A lone arginine, set on a helix, is the only basic side chain in a site otherwise made of hydrophobic, neutral polar and acidic residues. The site belongs to the target, a thioredoxin domain-containing protein from Bacillales, and the binder is an antibody Fv comprising heavy chain (HC) and light chain (LC) variable domains.

Target sequence: MQAPQFQLKEMSSGVEWSLEQLKGKPVLLTFWASWCPDSSADLVQKNRFYEQMNVDSPLQFVTINVTGRERREEDPEMYVENNNYRFPVLQDEGVDTYRRYKCEGVPSTFIIDEQGDIVAQYGDKASFIDIMQSLQKVNSI

Starting design: VH: EVTLKESGPALVKPTQTLTLTCTFSGFSVTDVVFLAGWIRQPPGKALEWLANINRNDRKDYNPSLKNRLTISKDTSKNQVVLTMTNMDPVDTATYYCARLILGIPDVWGQGTMVTVSS VL: DIQMTQSPSSLSASVGDRVTITCLASEDIDGELAWYQQKPGKAPKLLIYAADDLHSGVPSRFSGSGSGTDYTLTISSLQPEDFATYYCQQYHALPYTFGGGTKVEIK

Computed backbone of the complex, before any changes:
């Protein structure tokens, strides 16, 4: 199933990112909200993984803050700063991208292959190790 | 489905160099998130992490053994190789290879016992 | 190096007992702690990571807790297959280090 397209602003730079620009490389995509304990636990492990990645890694590590599920406009930026997260944060248009991906809550994780197809999807109950094991099966060609 | 198999000599004389090989099945040294390494356990004692290597050939070594250890990959054979110089009887242990996720060995080989003796 | 101190070094227990094993890190490891079970002649098996996250396929009687420097593994009702040696491991900083182990024996 082909992943829904998006074109969203990156939080720190304001530069727009699109799924089309990421085509040809595998993508790990995470939807999150700053108030959610499960999102926080998930993001800590994912951020540590992100920081260990080489700059030459084919994997595109991308997150989407579900702005329509946030309590205050400034909370996501403060949350990222307070936790010193280094990964890219794209800002959803309310819940638009969240709904198009048919997320059932946060965190939601998608593994998208080089052809733009969703090859795995995980809800808030998935373990970090299970998600990482699925990534090993996504080969770059 | 992921398995790891250690191979190498069971007996090594003091001062010799030990070479151990880990062969992967269901997991490739070219995988996007490849990270694997070696952990040893002397008989009746605690586990000791030795070294790891990732897809991009970044290598980390236990500082207490750094000058004695070399870790490498052989992509054509889907293997990781550990070399340990100047073996001593205190190095007698079971040597495990393992796949790591964020420094967590989540899949282990069965281990290979290496005895260092005259 | 981060030193991991386990206690007790051994304990005797009966089937059905609640067992608690502690692991003390020499500095804050931010919950980056794993627990392993090892039976004689076998490789260790991952039980818990991130201090309290249960690895797939591990029975729910195993649980982890703690933060900072103090961590605990609990077996709520000991089963015959749980007699083993248990190790903690930090993965906060290199070199990765293990605790000295806790041997759980049949009373």
């Amino acid at each position: 199933m082909q992943a829904p397209q998006f074109q969203l602003k990156e939080m720190s730079s304001g530069v727009e990112w699109s799924l089309e620009q990421l085509k040809g490389k595998p993508v790990l995509l995470t939807f999150w909200a700053s108030w959610c304990p499960d999102s926080s636990a998930d993001l800590v492990q994912k951020n540590r993984f992100y920081e260990q990645m080489n700059v030459d890694s084919p994997l595109q590590f991308v997150t989407i803050n579900v702005t329509g599920r946030e309590r205050r406009e400034e909370d996501p930026e403060m949350y990222v700063e307070n936790n010193n997260y280094r990964f890219p944060v794209l800002q959803d248009e309310g819940v638009d991208t969240y709904r198009r991906y048919k997320c059932e809550g946060v965190p939601s994780t998608f593994i998208i292959d080089e052809q733009g197809d969703i090859v795995a999807q995980y809800g808030d109950k998935a373990s970090f190790i299970d998600i990482m094991q699925s990534l090993q099966k996504v080969n770059s060609i | 489905e992921v398995t790891l198999k250690e191979s190498g000599p069971a007996l090594v004389k003091p001062t010799q160099t030990l070479t151990l090989t880990c062969t992967f099945s269901g997991f490739s040294v070219t995988d996007v998130v490849f990270l694997a390494g070696w952990i040893r356990q002397p008989p009746g004692k605690a586990l000791e992490w030795l070294a790891n290597i990732n897809r991009n050939d970044r290598k980390d070594y236990n500082p207490s053994l750094k000058n004695r250890l070399t870790i490498s990959k052989d992509t054509s054979k889907n293997q990781v190789v550990l070399t340990m110089t100047n073996m001593d009887p205190v190095d007698t242990a079971t040597y495990y290879c393992a796949r790591l996720i964020l420094g967590i060995p989540d899949v282990w080989g069965q281990g290979t016992m290496v005895t260092v003796s005259s | 190096d981060i030193q991991m101190t386990q206690s007790p070094s051994s304990l005797s227990a009966s089937v059905g007992d609640r067992v608690t094993i502690t692991c003390l890190a020499s500095e804050d490891i931010d919950g980056e702690l794993a627990w392993y079970q090892q039976k004689p002649g076998k490789a260790p098996k991952l039980l818990i990571y991130a201090a309290d996250d249960l690895h797939s396929g591990v029975p729910s009687r195993f649980s982890g807790s703690g933060s900072g420097t103090d961590y605990t593994l609990t077996i709520s009702s000991l089963q015959p297959e749980d007699f083993a040696t248990y190790y903690c491991q930090q993965y906060h900083a290199l070199p990765y280090t293990f605790g000295g182990g806790t041997k759980v024996e049949i009373k």

All structures and binding outcomes described here are computational estimates, and none has been measured. Each round is compared with the baseline, the best design up to that point. Residues are numbered sequentially along each chain, not by an antibody convention.

## Round 1: HC Arg55Tyr and Arg99Ser

Put simply, HC Arg55Tyr and Arg99Ser together are predicted to make the binder hold the target more tightly. The starting design cannot be placed reliably on the target, whereas the variant rests HC Tyr55, in CDR-H2, against target loop residue Ser57. HC Ser99, in CDR-H3, only grazes target Gln136. Removing two long, charged side chains may ease the approach, although their effects cannot be separated. Both mutations enter the baseline.

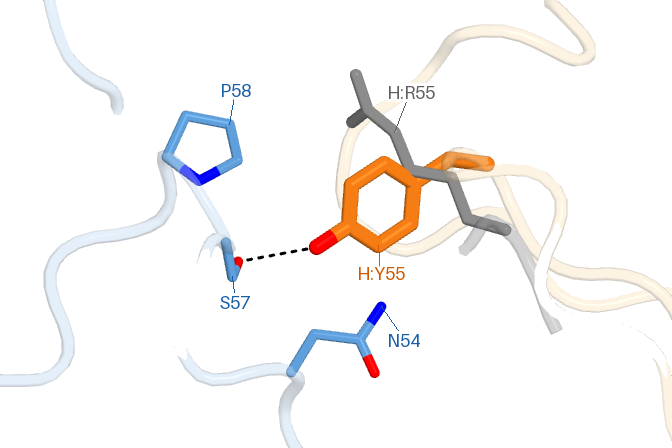
HC Arg55Tyr is shown with the old side chain in gray, the new one in orange, and target Asn54, Ser57 and Pro58 in blue. These views use one predicted model apiece and draw its polar contacts as dashes; a bond that most other predictions lack is treated as absent in the text.

## Round 2: HC Val33Leu

With HC Val33Leu swapped in, the design ends up a far weaker predicted binder. HC Val33, in CDR-H1, nestles against the target's helical residues Phe49, Leu135 and Gln136, but with leucine no dependable binding arrangement emerges. Both side chains are hydrophobic, so the likely difficulty is shape, with too little room for the longer leucine. Valine stays.

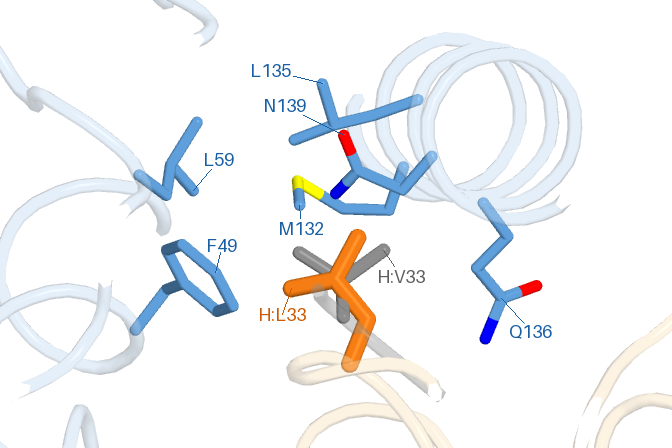
HC Val33Leu is shown among target Phe49, Leu59, Met132, Leu135, Gln136 and Asn139.

## Round 3: HC Ser28Gln and Ile104Val

Set against the baseline, HC Ser28Gln with Ile104Val is computed to bind much more weakly. Beforehand, HC Ser28 in CDR-H1 just brushes target Ser140, and HC Ile104 in CDR-H3 lightly meets target Ile129. Afterwards, the binder's placement is uncertain. Such marginal contacts do not explain so large a loss, and neither mutation is kept.

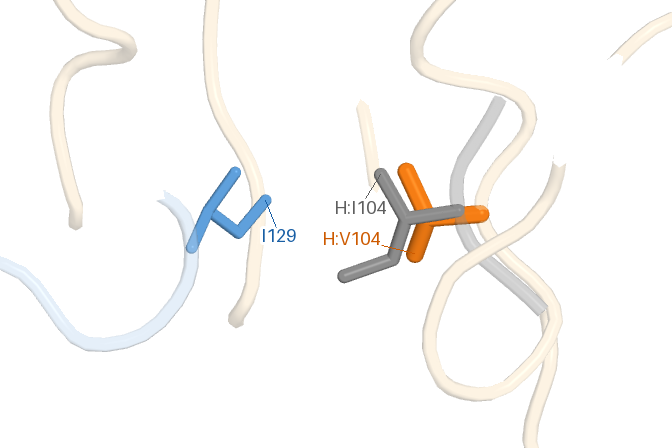
HC Ile104Val is shown beside target Ile129.

## Round 4: HC Val32Phe and Asn56Ala

The variant carrying HC Val32Phe and Asn56Ala is predicted to bind more tightly than the baseline. In CDR-H1, HC Val32 reaches only target Pro58 and Leu59, while phenylalanine also covers Pro26, Leu135 and Asn139. In CDR-H2, HC Asn56 skims target Asn54 and Asp56, and alanine retains just a faint contact with the former.

Two hydrogen bonds also appear, from HC Asp31 to target Asn139 and from HC Asn54 to target Asn54. Broader packing or a resettling of the loops could account for the gain, so neither mutation takes sole credit. Both are carried forward.

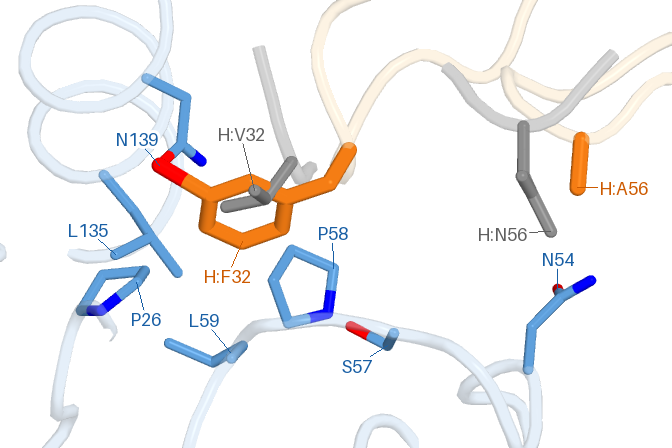
HC Val32Phe and Asn56Ala are shown with target Pro26, Asn54, Pro58, Leu59, Leu135 and Asn139.

## Round 5: LC Tyr49Phe and Tyr91Val

Incorporating LC Tyr49Phe and Tyr91Val is expected to reduce affinity. The framework residue LC Tyr49 lies against target Phe128 and Ile129 and hydrogen-bonds to the Phe128 backbone. Phenylalanine, lacking the hydroxyl, loses that bond and contacts target Ser127 and Ile129. In CDR-L3, the backbone hydrogen bond from LC Tyr91 to target Arg48 disappears, and valine finds no lasting contact. The bond between HC Asp31 and target Asn139 is lost too. These polar losses plausibly add up, and both tyrosines remain.

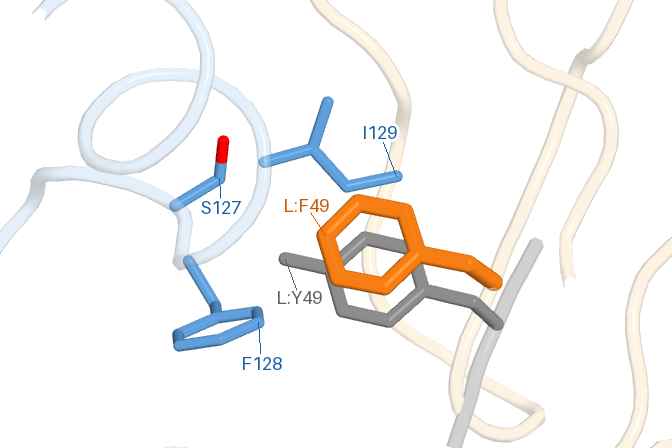
LC Tyr49Phe is shown with target Ser127, Phe128 and Ile129.

## Round 6: HC Asp31Asn

If HC Asp31Asn is made, predicted binding goes up sharply. HC Asp31, in CDR-H1, touches and hydrogen-bonds to target Asn139. Asparagine instead bonds to the backbone of target Gln136 and Val138 and leans on Gln136, while neighbouring HC Phe32 gains contact with target Val138. Unlike a carboxylate, an amide can donate hydrogen bonds, which probably suits the backbone carbonyls exposed where the target helix ends. The mutation joins the baseline.

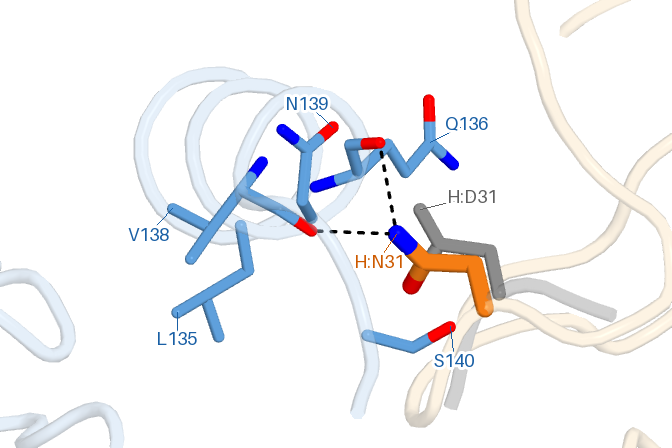
HC Asp31Asn is shown with target Leu135, Gln136, Val138, Asn139 and Ser140.

## Round 7: HC Phe27Leu and Arg58Ser

In short, HC Phe27Leu and Arg58Ser leave the modelled grip on the target about as it was. In CDR-H1, leucine rests on target Gln136 as phenylalanine does. In CDR-H2, HC Arg58 hydrogen-bonds to the backbone of target Gln52, whereas serine scarcely reaches target Asn54. Neither the ring nor that bond appears essential, unless opposing effects cancel. The baseline is unchanged.

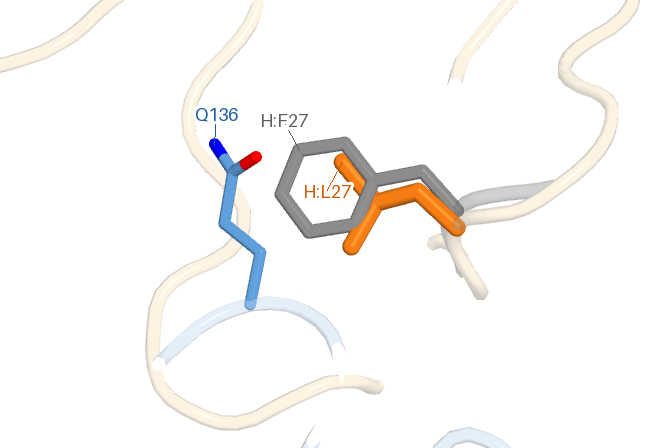
HC Phe27Leu is shown beside target Gln136.

## Round 8: HC Asn31Asp and Phe32Pro

Swapping in HC Asn31Asp and Phe32Pro yields a much weaker predicted binder. Aspartate gives up the backbone bonds to target Gln136 and Val138 and returns to Asn139. Proline keeps target Pro58 and Leu59 but loses phenylalanine's contacts with Pro26, Leu135, Val138 and Ser140. Round 6 makes the missing amide a likely cause, though this pair alone cannot apportion the loss. Both mutations are set aside.

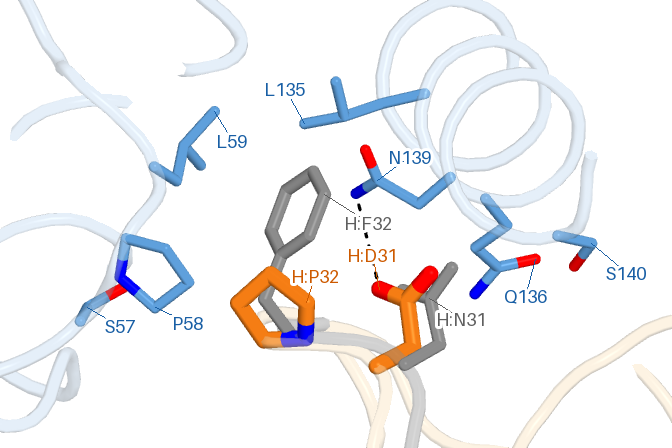
HC Asn31Asp and Phe32Pro are shown with target Pro58, Leu59, Leu135, Gln136, Asn139 and Ser140.

## Round 9: HC Thr30His and Leu102Phe

Relative to the baseline, HC Thr30His with Leu102Phe is far weaker in computed binding. HC position 30, in CDR-H1, merely trades a glancing contact with target Ser140 for one with Asn139. HC Leu102, in CDR-H3, fits against target Arg48, Phe49 and Phe128, while phenylalanine keeps the first two and meets Gln52 in place of Phe128.

HC Ile101 also loses target Phe128, and HC Asn54 loses its hydrogen bond, although LC Tyr49 gains contact with target Ser127. The bulkier ring may push CDR-H3 out of position, but its effect is not isolated. The baseline stands.

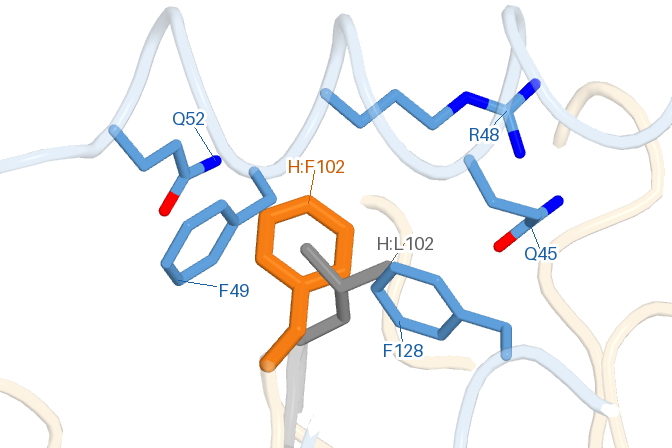
HC Leu102Phe is shown with target Gln45, Arg48, Phe49, Gln52 and Phe128.

## Round 10: HC Asn54Thr and Leu102Phe

The HC Asn54Thr and Leu102Phe variant is predicted to bind far less tightly than the baseline. In CDR-H2, threonine reduces the hydrogen bond with target Asn54 to a slight touch, and HC Phe102 again exchanges target Phe128 for Gln52. Packing suffers elsewhere: HC Phe32, Val33 and Ile101 part from target Leu135, Phe49 and Phe128, respectively. A new bond from HC Tyr55 to the backbone of target Asp56 evidently does not compensate. Two large losses now share HC Leu102Phe, which implicates it without proof, and the pair is dropped.

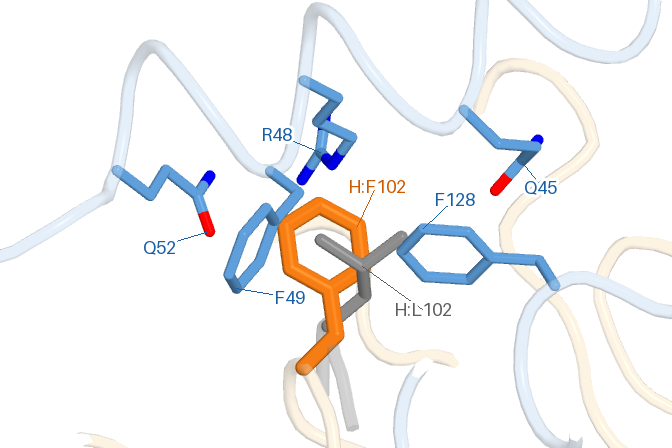
Target Gln45, Arg48, Phe49, Gln52 and Phe128 are drawn around HC Leu102Phe.

## Round 11: HC Val107Tyr and LC Ser56Tyr

Introducing HC Val107Tyr and LC Ser56Tyr lowers the expected affinity. In CDR-H3, tyrosine settles against target Gln133, which valine hardly reaches. In CDR-L2, tyrosine lies against target Asp130 but forfeits serine's hydrogen bond to it. A short, well-placed hydroxyl may serve this polar patch better than added aromatic surface, though either mutation could be responsible. Neither is retained.

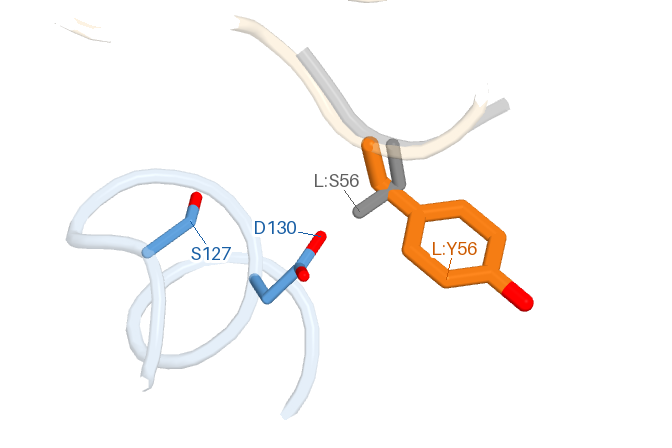
LC Ser56Tyr is shown with target Ser127 and Asp130.

## Round 12: HC Phe32Pro

When HC Phe32Pro is made alone, predicted binding stays roughly level. Proline retains target Pro58, Leu59 and Ser140 while giving up Pro26, Leu135 and Val138. HC Asn31 adds a hydrogen bond to the backbone of target Leu135, which may offset the smaller footprint. An aromatic ring thus seems dispensable here, and the loss in round 8 points to HC Asn31Asp, alone or in combination with proline. The baseline keeps phenylalanine.

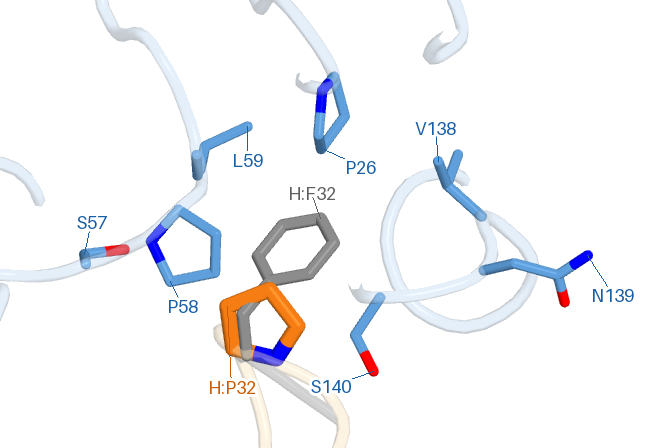
HC Phe32Pro is shown with target Pro26, Pro58, Leu59, Val138 and Ser140.

## Round 13: HC Thr30Gln and Phe32Glu

Stated simply, HC Thr30Gln and Phe32Glu loosen the binder's predicted hold. HC position 30 remains peripheral, grazing target Ile141 instead of Ser140. HC Glu32 contacts target Pro58 and Leu59 and hydrogen-bonds to Ser140, but loses Pro26, Leu135 and Val138. Since proline sheds the same contacts without evident cost, a charge beside nonpolar residues is a plausible penalty, although the glutamine may contribute. Both mutations are discarded.

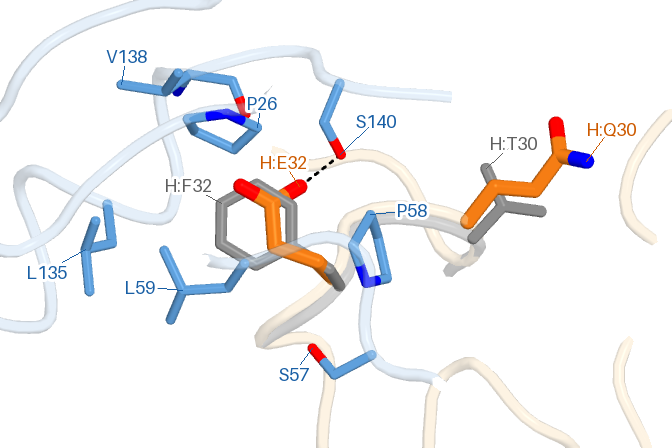
HC Thr30Gln and Phe32Glu are shown with target Pro26, Pro58, Leu59, Leu135, Val138 and Ser140.

## Round 14: HC Asn54Phe and Ala56Arg

With HC Asn54Phe and Ala56Arg in place, the design is modelled to bind much like the baseline. Phenylalanine exchanges the hydrogen bond to target Asn54 for packing against Gln52. Arginine forms a salt bridge with target Asp56, where alanine only skirts Asn54 and Asp56. HC Tyr55 shifts from target Asn54 and Ser57 to Pro58, and the HC Leu102 backbone gains a hydrogen bond to target Gln52. Gains and losses around CDR-H2 appear to balance, and the baseline is retained.

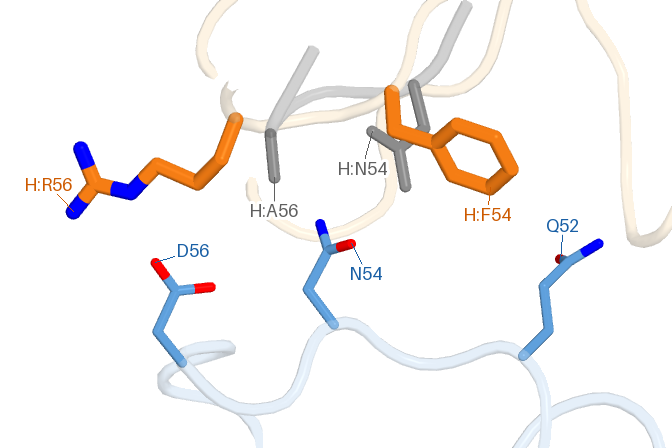
HC Asn54Phe and Ala56Arg are shown with target Gln52, Asn54 and Asp56.

## What the predictions favor

The best design overall is the baseline from round 6, carrying HC Asp31Asn, Val32Phe, Arg55Tyr, Asn56Ala and Arg99Ser. Its interface is modelled with confidence, and its predicted binding far exceeds that of the start.

Final design: VH: EVTLKESGPALVKPTQTLTLTCTFSGFSVTNFVFLAGWIRQPPGKALEWLANINYADRKDYNPSLKNRLTISKDTSKNQVVLTMTNMDPVDTATYYCASLILGIPDVWGQGTMVTVSS VL: DIQMTQSPSSLSASVGDRVTITCLASEDIDGELAWYQQKPGKAPKLLIYAADDLHSGVPSRFSGSGSGTDYTLTISSLQPEDFATYYCQQYHALPYTFGGGTKVEIK

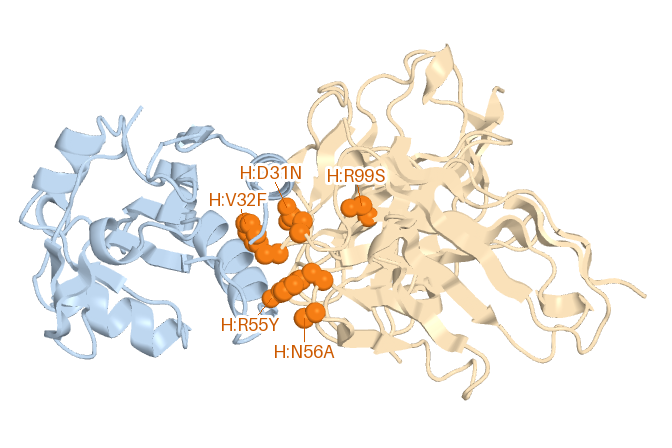
The whole final complex is shown with the target in pale blue, the binder in pale orange, and side chains that differ from the start as orange spheres.

In CDR-H1, the predictions most clearly favor an amide at HC position 31, bonding to the backbone of target Gln136 and Val138, and a compact valine at HC position 33. HC position 32 accepts either phenylalanine or proline as nonpolar cover for target Pro58 and Leu59. In CDR-H3, aliphatic HC Ile101, Leu102 and Ile104 together cover target Phe49, Phe128, Ile129 and Met132. CDR-H2, with HC Tyr55 against the target loop, appears more open to alternative contacts.

Polar partners complete the modelled interface. The hydroxyls of LC Tyr49 and Ser56 suit the target's Phe128 backbone and Asp130, respectively. Acidic LC Asp30 and Glu32 form salt bridges with the site's lone arginine, target Arg48, and HC Asp106 hydrogen-bonds to target Gln133, although no round tests these three binder residues.

Single mutations argue against aspartate at HC position 31 and leucine at HC position 33. Paired mutations warn, less conclusively, against glutamate at HC position 32, phenylalanine at HC position 102, arginines at HC positions 55 and 99, HC Ser28Gln with Ile104Val, and the loss of LC hydrogen bonds. Overall, the predictions favor closely sized nonpolar side chains on this target's hydrophobic surface, bordered by hydrogen-bond donors that reach its exposed backbone.